# Nanobody variants against a sigma-70-like protein

The target, a Bacillales sigma-70-like protein or possibly one domain of it: MEMTTTKRQELQRKADVLKQYEVYGYQVAYYLLENEQLAAQAATQALIELLKDEQFFNQPESCQKQRTKQLCMKQSLLAKMSVSASNPSLSRT

The starting nanobody (VHH): QLQLVESGGGLVQAGGSMRLSCAASRNIGLSNMGWHRQAPGKQRELVAKILLSLTTYADSVKGRFTISRDNTKNTVYLQMNSLKVEDTAVYYCAAYDYLSRESYWGQGTQVTVSS

Structure prediction before any mutation:
């Protein structure tokens, strides 16, 4: 089924909202991961989760920013755990 | 629904550059767009992805390839620099729409790098 014009306009609105936080989300992820590619992947996964959160797009900016931070931290920690499991030499103390 | 048409492939000498284009039949704003490639006898592999402004690359192309998008033209690009014979493959444009959970693929464009 093709997307209607109204659904495309709503998708564009959501994209515009997420654009406000993508740099911030990337910076949060980079702080934890210190790797550009891993940080971009973690931030991407966080934005995907935000897209599925219907209430996010109706919240004030302070709440949106905090939610973005929380999801980017979550995705960064998951990525960090996956790297450690795949390459045990990187998990030494 | 969403149609993707690749262009820009062809023959190029090693060390050369080439730009691929992927024209989408409608707005691609929030779609996770990407390029994949399949060399003879190998499985299709991810080359690059872009969501909004966030980009990721396969390790083999990092620093040489750049993915970009122009939403006013509904087009995604892959700028390929410092090409190697190993980059020879059919390159496919792909899109994933998170609202519909559907994947879309182009028919591919051949890139051949000669030494």
């Amino acid at each position: 089924m093709e997307m209607t014009t109204t659904k495309r306009q709503e998708l564009q609105r959501k994209a515009d909202v997420l654009k406000q936080y993508e740099v911030y989300g990337y910076q949060v992820a980079y702080y934890l991961l210190e790797n550009e590619q891993l940080a971009a992947q973690a931030a991407t996964q966080a934005l995907i989760e935000l897209l599925k959160d219907e209430q996010f797009f109706n919240q004030p900016e302070s709440c949106q920013k905090q939610r973005t931070k929380q999801l980017c931290m979550k995705q960064s920690l998951l990525a960090k755990m996956s790297v450690s499991a795949s390459n045990p030499s990187l998990s030494r103390t | 629904q969403l149609q993707l048409v690749e262009s820009g492939g062809g023959l190029v000498q090693a060390g050369g550059s080439m730009r691929l284009s992927c024209a989408a039949s409608r707005n691609i704003g929030l779609s996770n767009m990407g390029w994949h490639r399949q060399a003879p006898g190998k499985q299709r592999e991810l080359v690059a992805k872009i969501l909004l402004s966030l980009t990721t690359y396969a390790d083999s192309v990092k620093g040489r390839f750049t993915i970009s998008r122009d939403n006013t033209k509904n087009t995604v690009y892959l700028q390929m620099n410092s090409l190697k014979v190993e980059d020879t493959a059919v390159y496919y444009c792909a899109a994933y729409d998170y609202l519909s959970r559907e994947s879309y693929w182009g028919q591919g464009t051949q890139v051949t790098v000669s030494s």

The site was a largely helical surface, where the target's Leu11, Ala15, Leu18, Leu47, Ile48 and Leu51 lay among polar residues such as Glu22, Gln37 and Thr44. The nanobody reached it with all three CDR loops, chiefly CDR2. Numbering is sequential along each chain and follows no antibody scheme.

All structures and outcomes were computed, not measured. Each mutant was made from, and compared with, the best design so far, called the template.

## Serine 53 to histidine

Histidine at position 53 in CDR2 was predicted to weaken binding. Ser53 had hydrogen-bonded to the target's Glu22 through both backbone and side chain. The mutant could not be placed reliably, but a bulky ring may have disrupted that close arrangement.

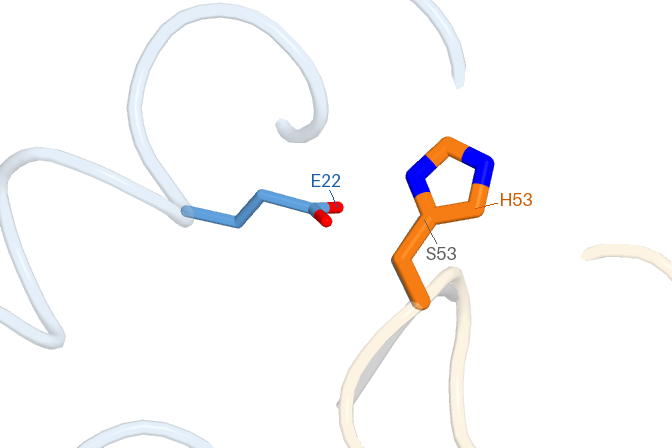
Serine 53 (gray) to histidine (orange), with the target's Glu22 (blue). These views use one predicted model apiece and draw its polar contacts as dashes; the description keeps to bonds found in a majority of the models.

## Aspartate 97 to serine

Replacing Asp97 in CDR3 with serine was predicted to weaken binding. The aspartate had only grazed the target's Met3, and the mutant's position was uncertain, so the contacts did not explain the loss.

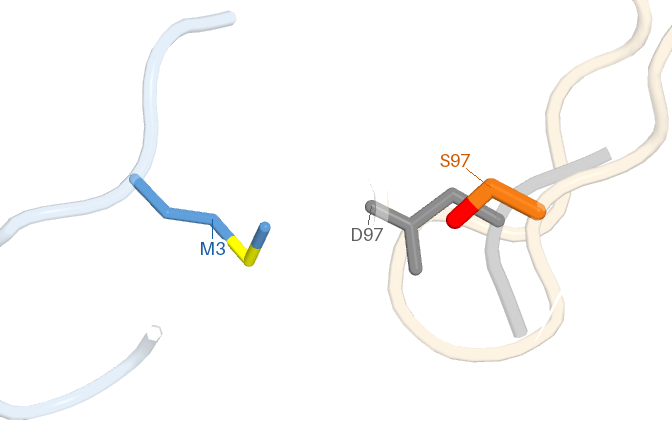
Aspartate 97 to serine, with the target's Met3.

## Tyrosine 98 to valine

Valine at position 98 in CDR3 left predicted binding about the same and was not kept. Like tyrosine, it rested against the target's Ile48 and Leu51, suggesting that the ring was dispensable. It also met the target's Lys52, but the binder's Arg101 moved near that lysine, and repulsion may have offset any gain.

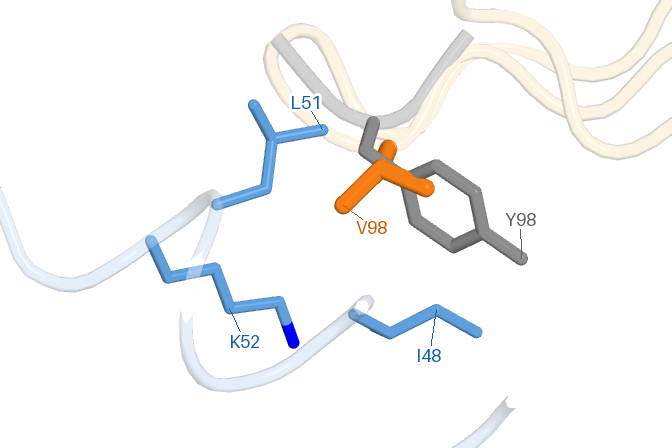
Tyrosine 98 to valine, with the target's Ile48, Leu51 and Lys52.

## Leucine 99 to histidine

Binding was predicted to weaken when histidine replaced Leu99 in CDR3. Leucine had lain against the target's Met3 and Leu11. No dependable complex emerged, though the more polar histidine plausibly suited those hydrophobic partners less well.

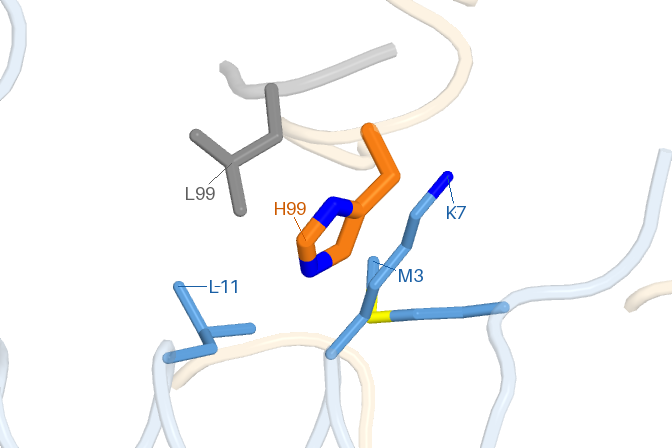
Leucine 99 to histidine, overlaid on the template's pose, with the target's Met3, Lys7 and Leu11.

## Leucine 52 to histidine

The change from Leu52 to histidine in CDR2 was predicted to weaken binding. Leucine had covered the target's Leu18 and Lys19, and lysine's long carbon chain can serve as a nonpolar surface. Histidine probably matched this patch poorly, although its own contacts remained unresolved.

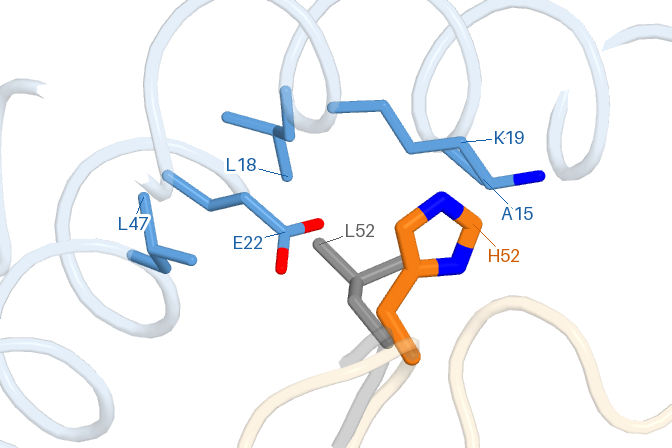
Leucine 52 to histidine, overlaid on the template's pose, with target residues including Leu18, Lys19 and Glu22.

## Leucine 54 to valine and leucine 99 to aspartate

Together, valine at 54 in CDR2 and aspartate at 99 were predicted to weaken binding. Leu54 had fitted against the target's Tyr26, Ala43 and Thr44, and Leu99 against its Met3 and Leu11. Valine shortened one side chain, while aspartate put a charge on the other. Either could have hurt, and the model offered no trustworthy arrangement to inspect.

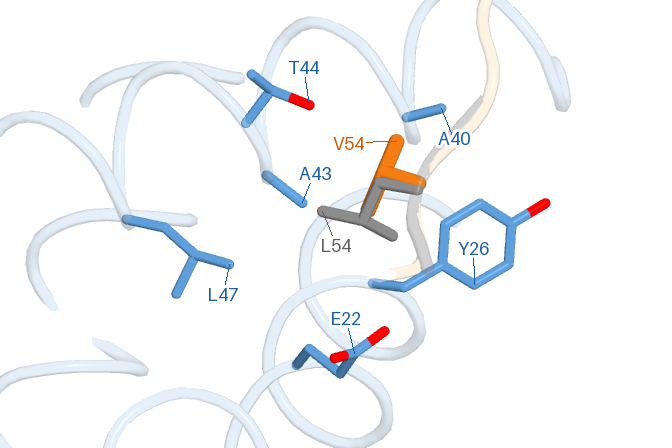
Leucine 54 to valine, overlaid on the template's pose, with target residues including Tyr26, Ala43 and Thr44.

## Threonine 55 to isoleucine

Isoleucine in place of Thr55 in CDR2 was predicted to weaken binding. Threonine had merely brushed the target's Ala40, and the mutant had no well-defined placement, leaving the cause unclear.

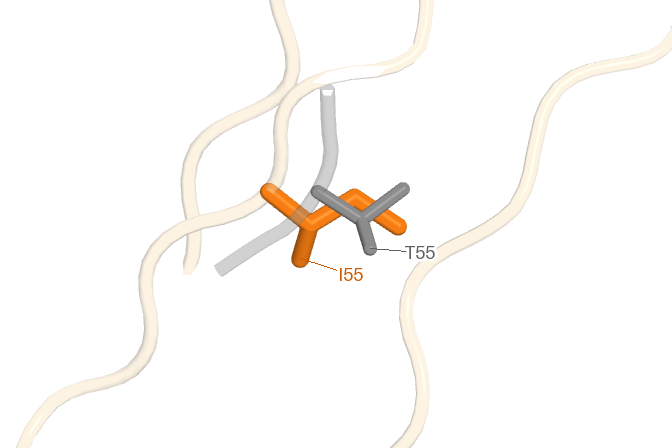
Threonine 55 to isoleucine, with no target residue near enough to draw.

## Serine 53 to aspartate

Weaker binding was predicted for the mutant with aspartate at 53. Its geometry was uncertain, but the chemistry suggested a reason: a hydroxyl able to donate a hydrogen bond to the target's Glu22 had become a carboxylate likely to repel it.

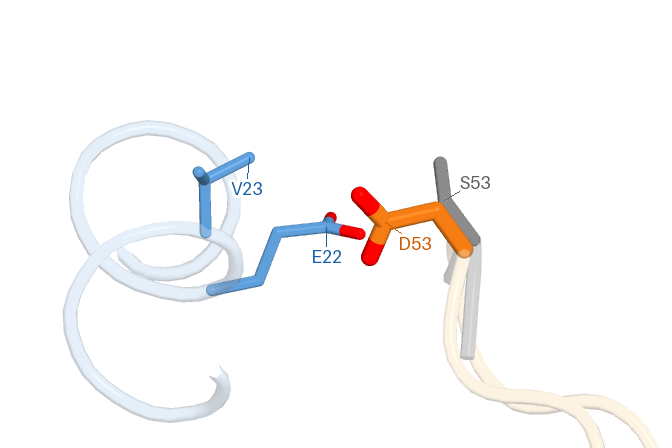
Serine 53 to aspartate, overlaid on the template's pose, with the target's Glu22 and Val23.

## Leucine 54 to phenylalanine and tyrosine 98 to phenylalanine

Phenylalanine at both 54 and 98 was predicted to weaken binding. The first change added bulk where leucine had met the target's Tyr26, Ala43 and Thr44. The second removed a hydroxyl from the ring beside the target's Ile48 and Leu51. Crowding at 54 was plausible, but the changes were not separated and the new contacts could not be established.

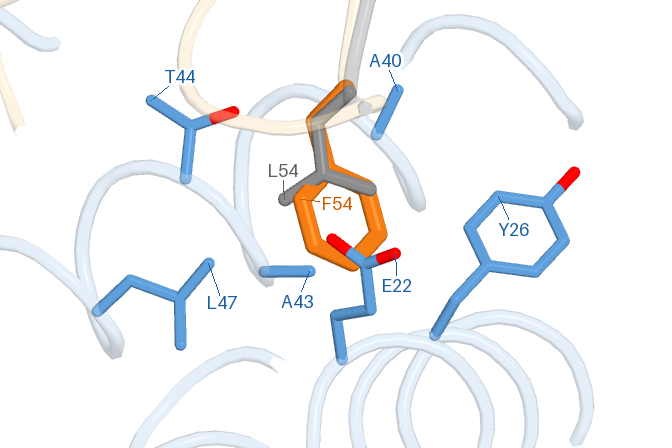
Leucine 54 to phenylalanine, with target residues including Tyr26, Ala43 and Thr44.

## Threonine 55 to valine

With valine at 55, predicted binding was essentially unchanged, and the template kept threonine. Valine skimmed the target's Ala40 as threonine had, while the binder's Leu51 gained contact with the target's Ile48. Since valine matches threonine in shape and isoleucine is larger, size may have mattered here more than the hydroxyl.

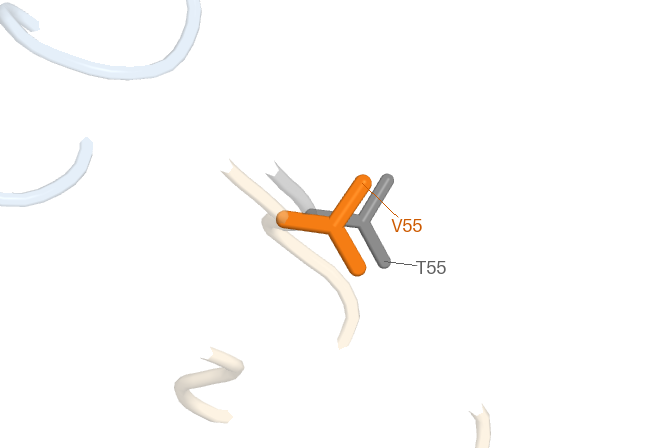
Threonine 55 to valine, with no target residue near enough to draw.

## Leucine 51 to phenylalanine

Changing the binder's Leu51 in CDR2 to phenylalanine was predicted to strengthen binding, and this mutant became the template. Leucine had leaned on the target's Thr44, whereas phenylalanine also reached its Leu47 and Ile48. The broader ring probably covered hydrophobic helix surface that leucine had left underused.

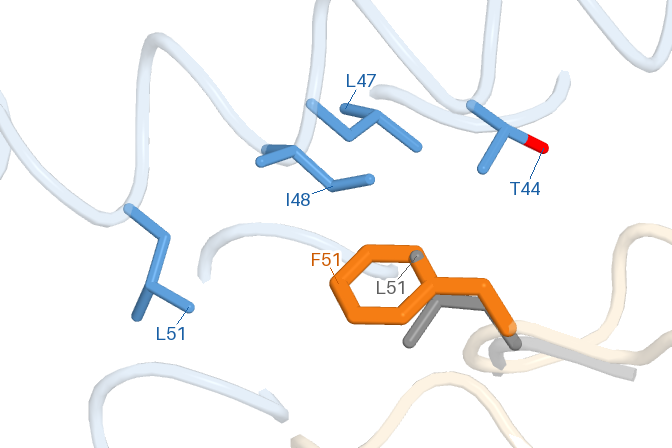
Leucine 51 to phenylalanine, with the target's Thr44, Leu47, Ile48 and Leu51.

## Leucine 54 to tyrosine

Tyrosine at 54 was predicted to weaken binding and was dropped. It retained leucine's contacts with the target's Ala43 and Thr44, added Glu22 and Leu47, and hydrogen-bonded to the Glu22 backbone. These gains did not explain the result. Fitting a large, partly polar ring there may have cost more than the contacts returned.

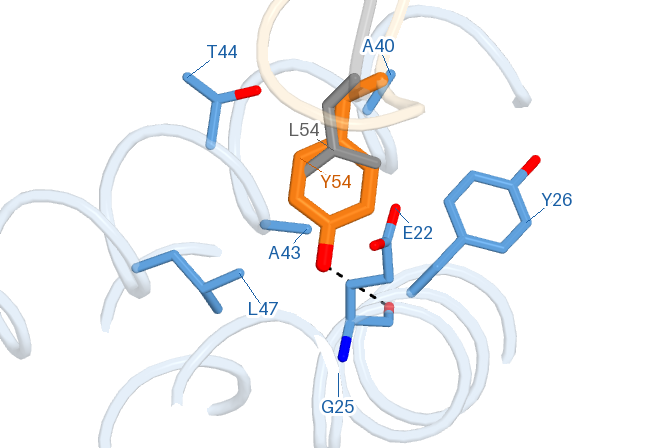
Leucine 54 to tyrosine, with target residues including Glu22, Ala43, Thr44 and Leu47.

## Glycine 29 to isoleucine and threonine 56 to leucine

Isoleucine at 29 in CDR1, paired with leucine at 56 in CDR2, was predicted to strengthen binding, and both entered the template. Gly29 had made no lasting contact, but Ile29 settled against the target's Ala15. Thr56 had touched the target's Ala40 and Gln41, of which Leu56 kept Gln41. The new hydrophobic contact offered a possible explanation, though neither change was tested alone.

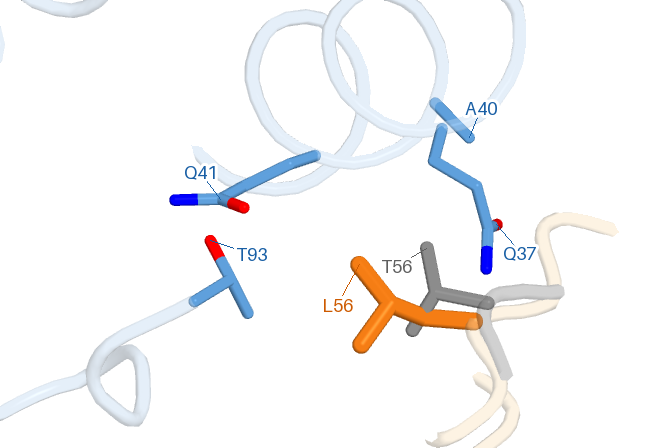
Threonine 56 to leucine, with target residues including Gln37, Ala40 and Gln41.

## Asparagine 32 to glutamate

Binding was predicted to strengthen with glutamate at 32 in CDR1, so the change was carried forward. Asparagine had lacked a consistent target partner, and glutamate made only glancing contact with the target's Thr44, too little to account for the gain.

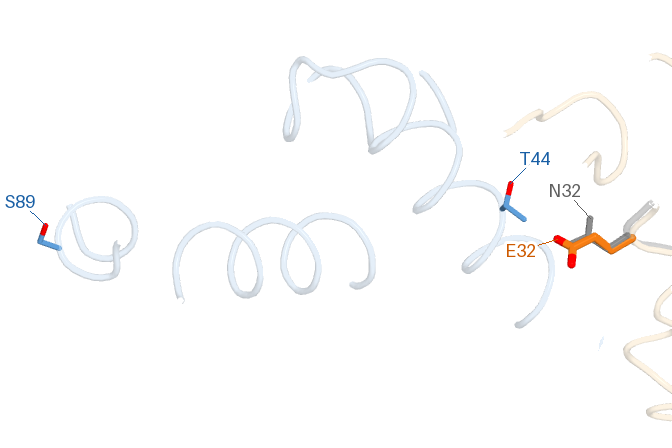
Asparagine 32 to glutamate, with the target's Thr44 and Ser89.

## Asparagine 27 to glycine

Glycine at 27 in CDR1 made no appreciable difference to predicted binding and was not adopted. Asn27 had hydrogen-bonded to the target's Gln12 in the starting design, but in this template it only brushed the target's Met3 and Arg8. Glycine lost those light contacts, which apparently contributed little.

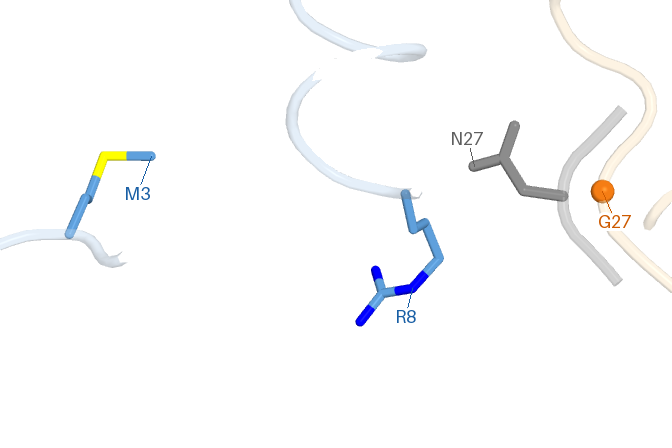
Asparagine 27 to glycine, with the target's Met3 and Arg8.

## Threonine 55 to isoleucine and tyrosine 98 to methionine

Combining isoleucine at 55 with methionine at 98 was predicted to weaken binding greatly, and neither was kept. Ile55, like threonine, scarcely reached the target's Gln37 and Ala40. Met98 held on to the target's Ile48 but exchanged its Lys52 for Leu51. Elsewhere, the binder's Leu99 shifted from the target's Leu51 to Leu11, and the binder's Ile29 lost the target's Ala15. This wider rearrangement may have contributed. Because Ile55 alone had been unfavorable earlier, the loss could not be assigned to methionine.

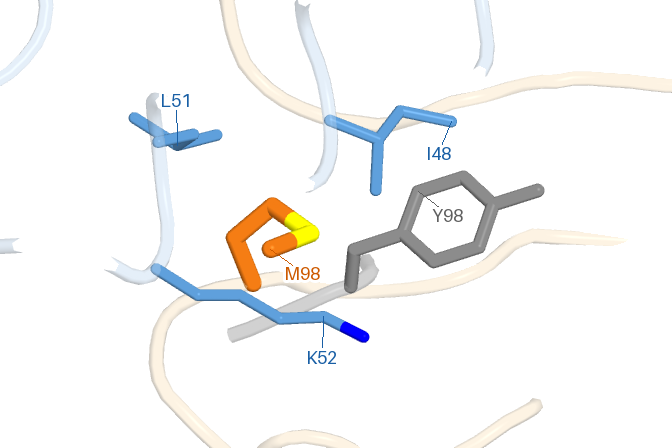
Tyrosine 98 to methionine, with the target's Ile48, Leu51 and Lys52.

## The final design

The best design overall: QLQLVESGGGLVQAGGSMRLSCAASRNIILSEMGWHRQAPGKQRELVAKIFLSLTLYADSVKGRFTISRDNTKNTVYLQMNSLKVEDTAVYYCAAYDYLSRESYWGQGTQVTVSS

It combined glycine 29 to isoleucine, asparagine 32 to glutamate, leucine 51 to phenylalanine and threonine 56 to leucine. It was predicted to bind far more strongly than the starting nanobody, and its interface was modelled with confidence.

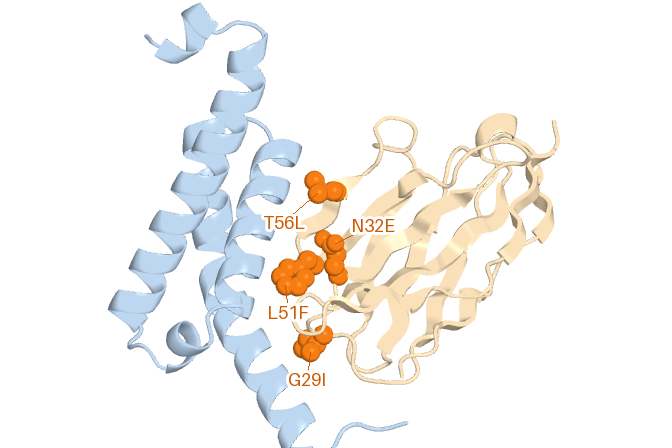
The final complex, with the target pale blue, the binder pale orange and side chains differing from the start as orange spheres.

## What this target wants from a binder

The predictions favored hydrophobic coverage of the target's helices. That meant an aromatic ring at binder position 51 against the target's Thr44, Leu47 and Ile48, leucine at 52 against its Leu18 and Lys19, and leucine at 54 against its Ala43 and Thr44. The binder's Leu30 and Leu99 met the target's Leu51, while position 98 accepted tyrosine or valine beside the target's Ile48. The binder's Ile29 and Leu56 were favored as a pair, and its Glu32 for reasons that stayed unclear.

The favored polar contacts were a small serine at 53, hydrogen-bonded to the target's Glu22, and the backbone of the binder's Tyr57, bonded to the target's Gln37.

In the binder, the predictions argued against histidine or aspartate at 53, histidine at 52 or 99, tyrosine at 54, isoleucine at 55 and serine at 97. Valine or phenylalanine at 54, phenylalanine or methionine at 98 and aspartate at 99 appeared only in unfavorable pairs, so the case against each was less certain.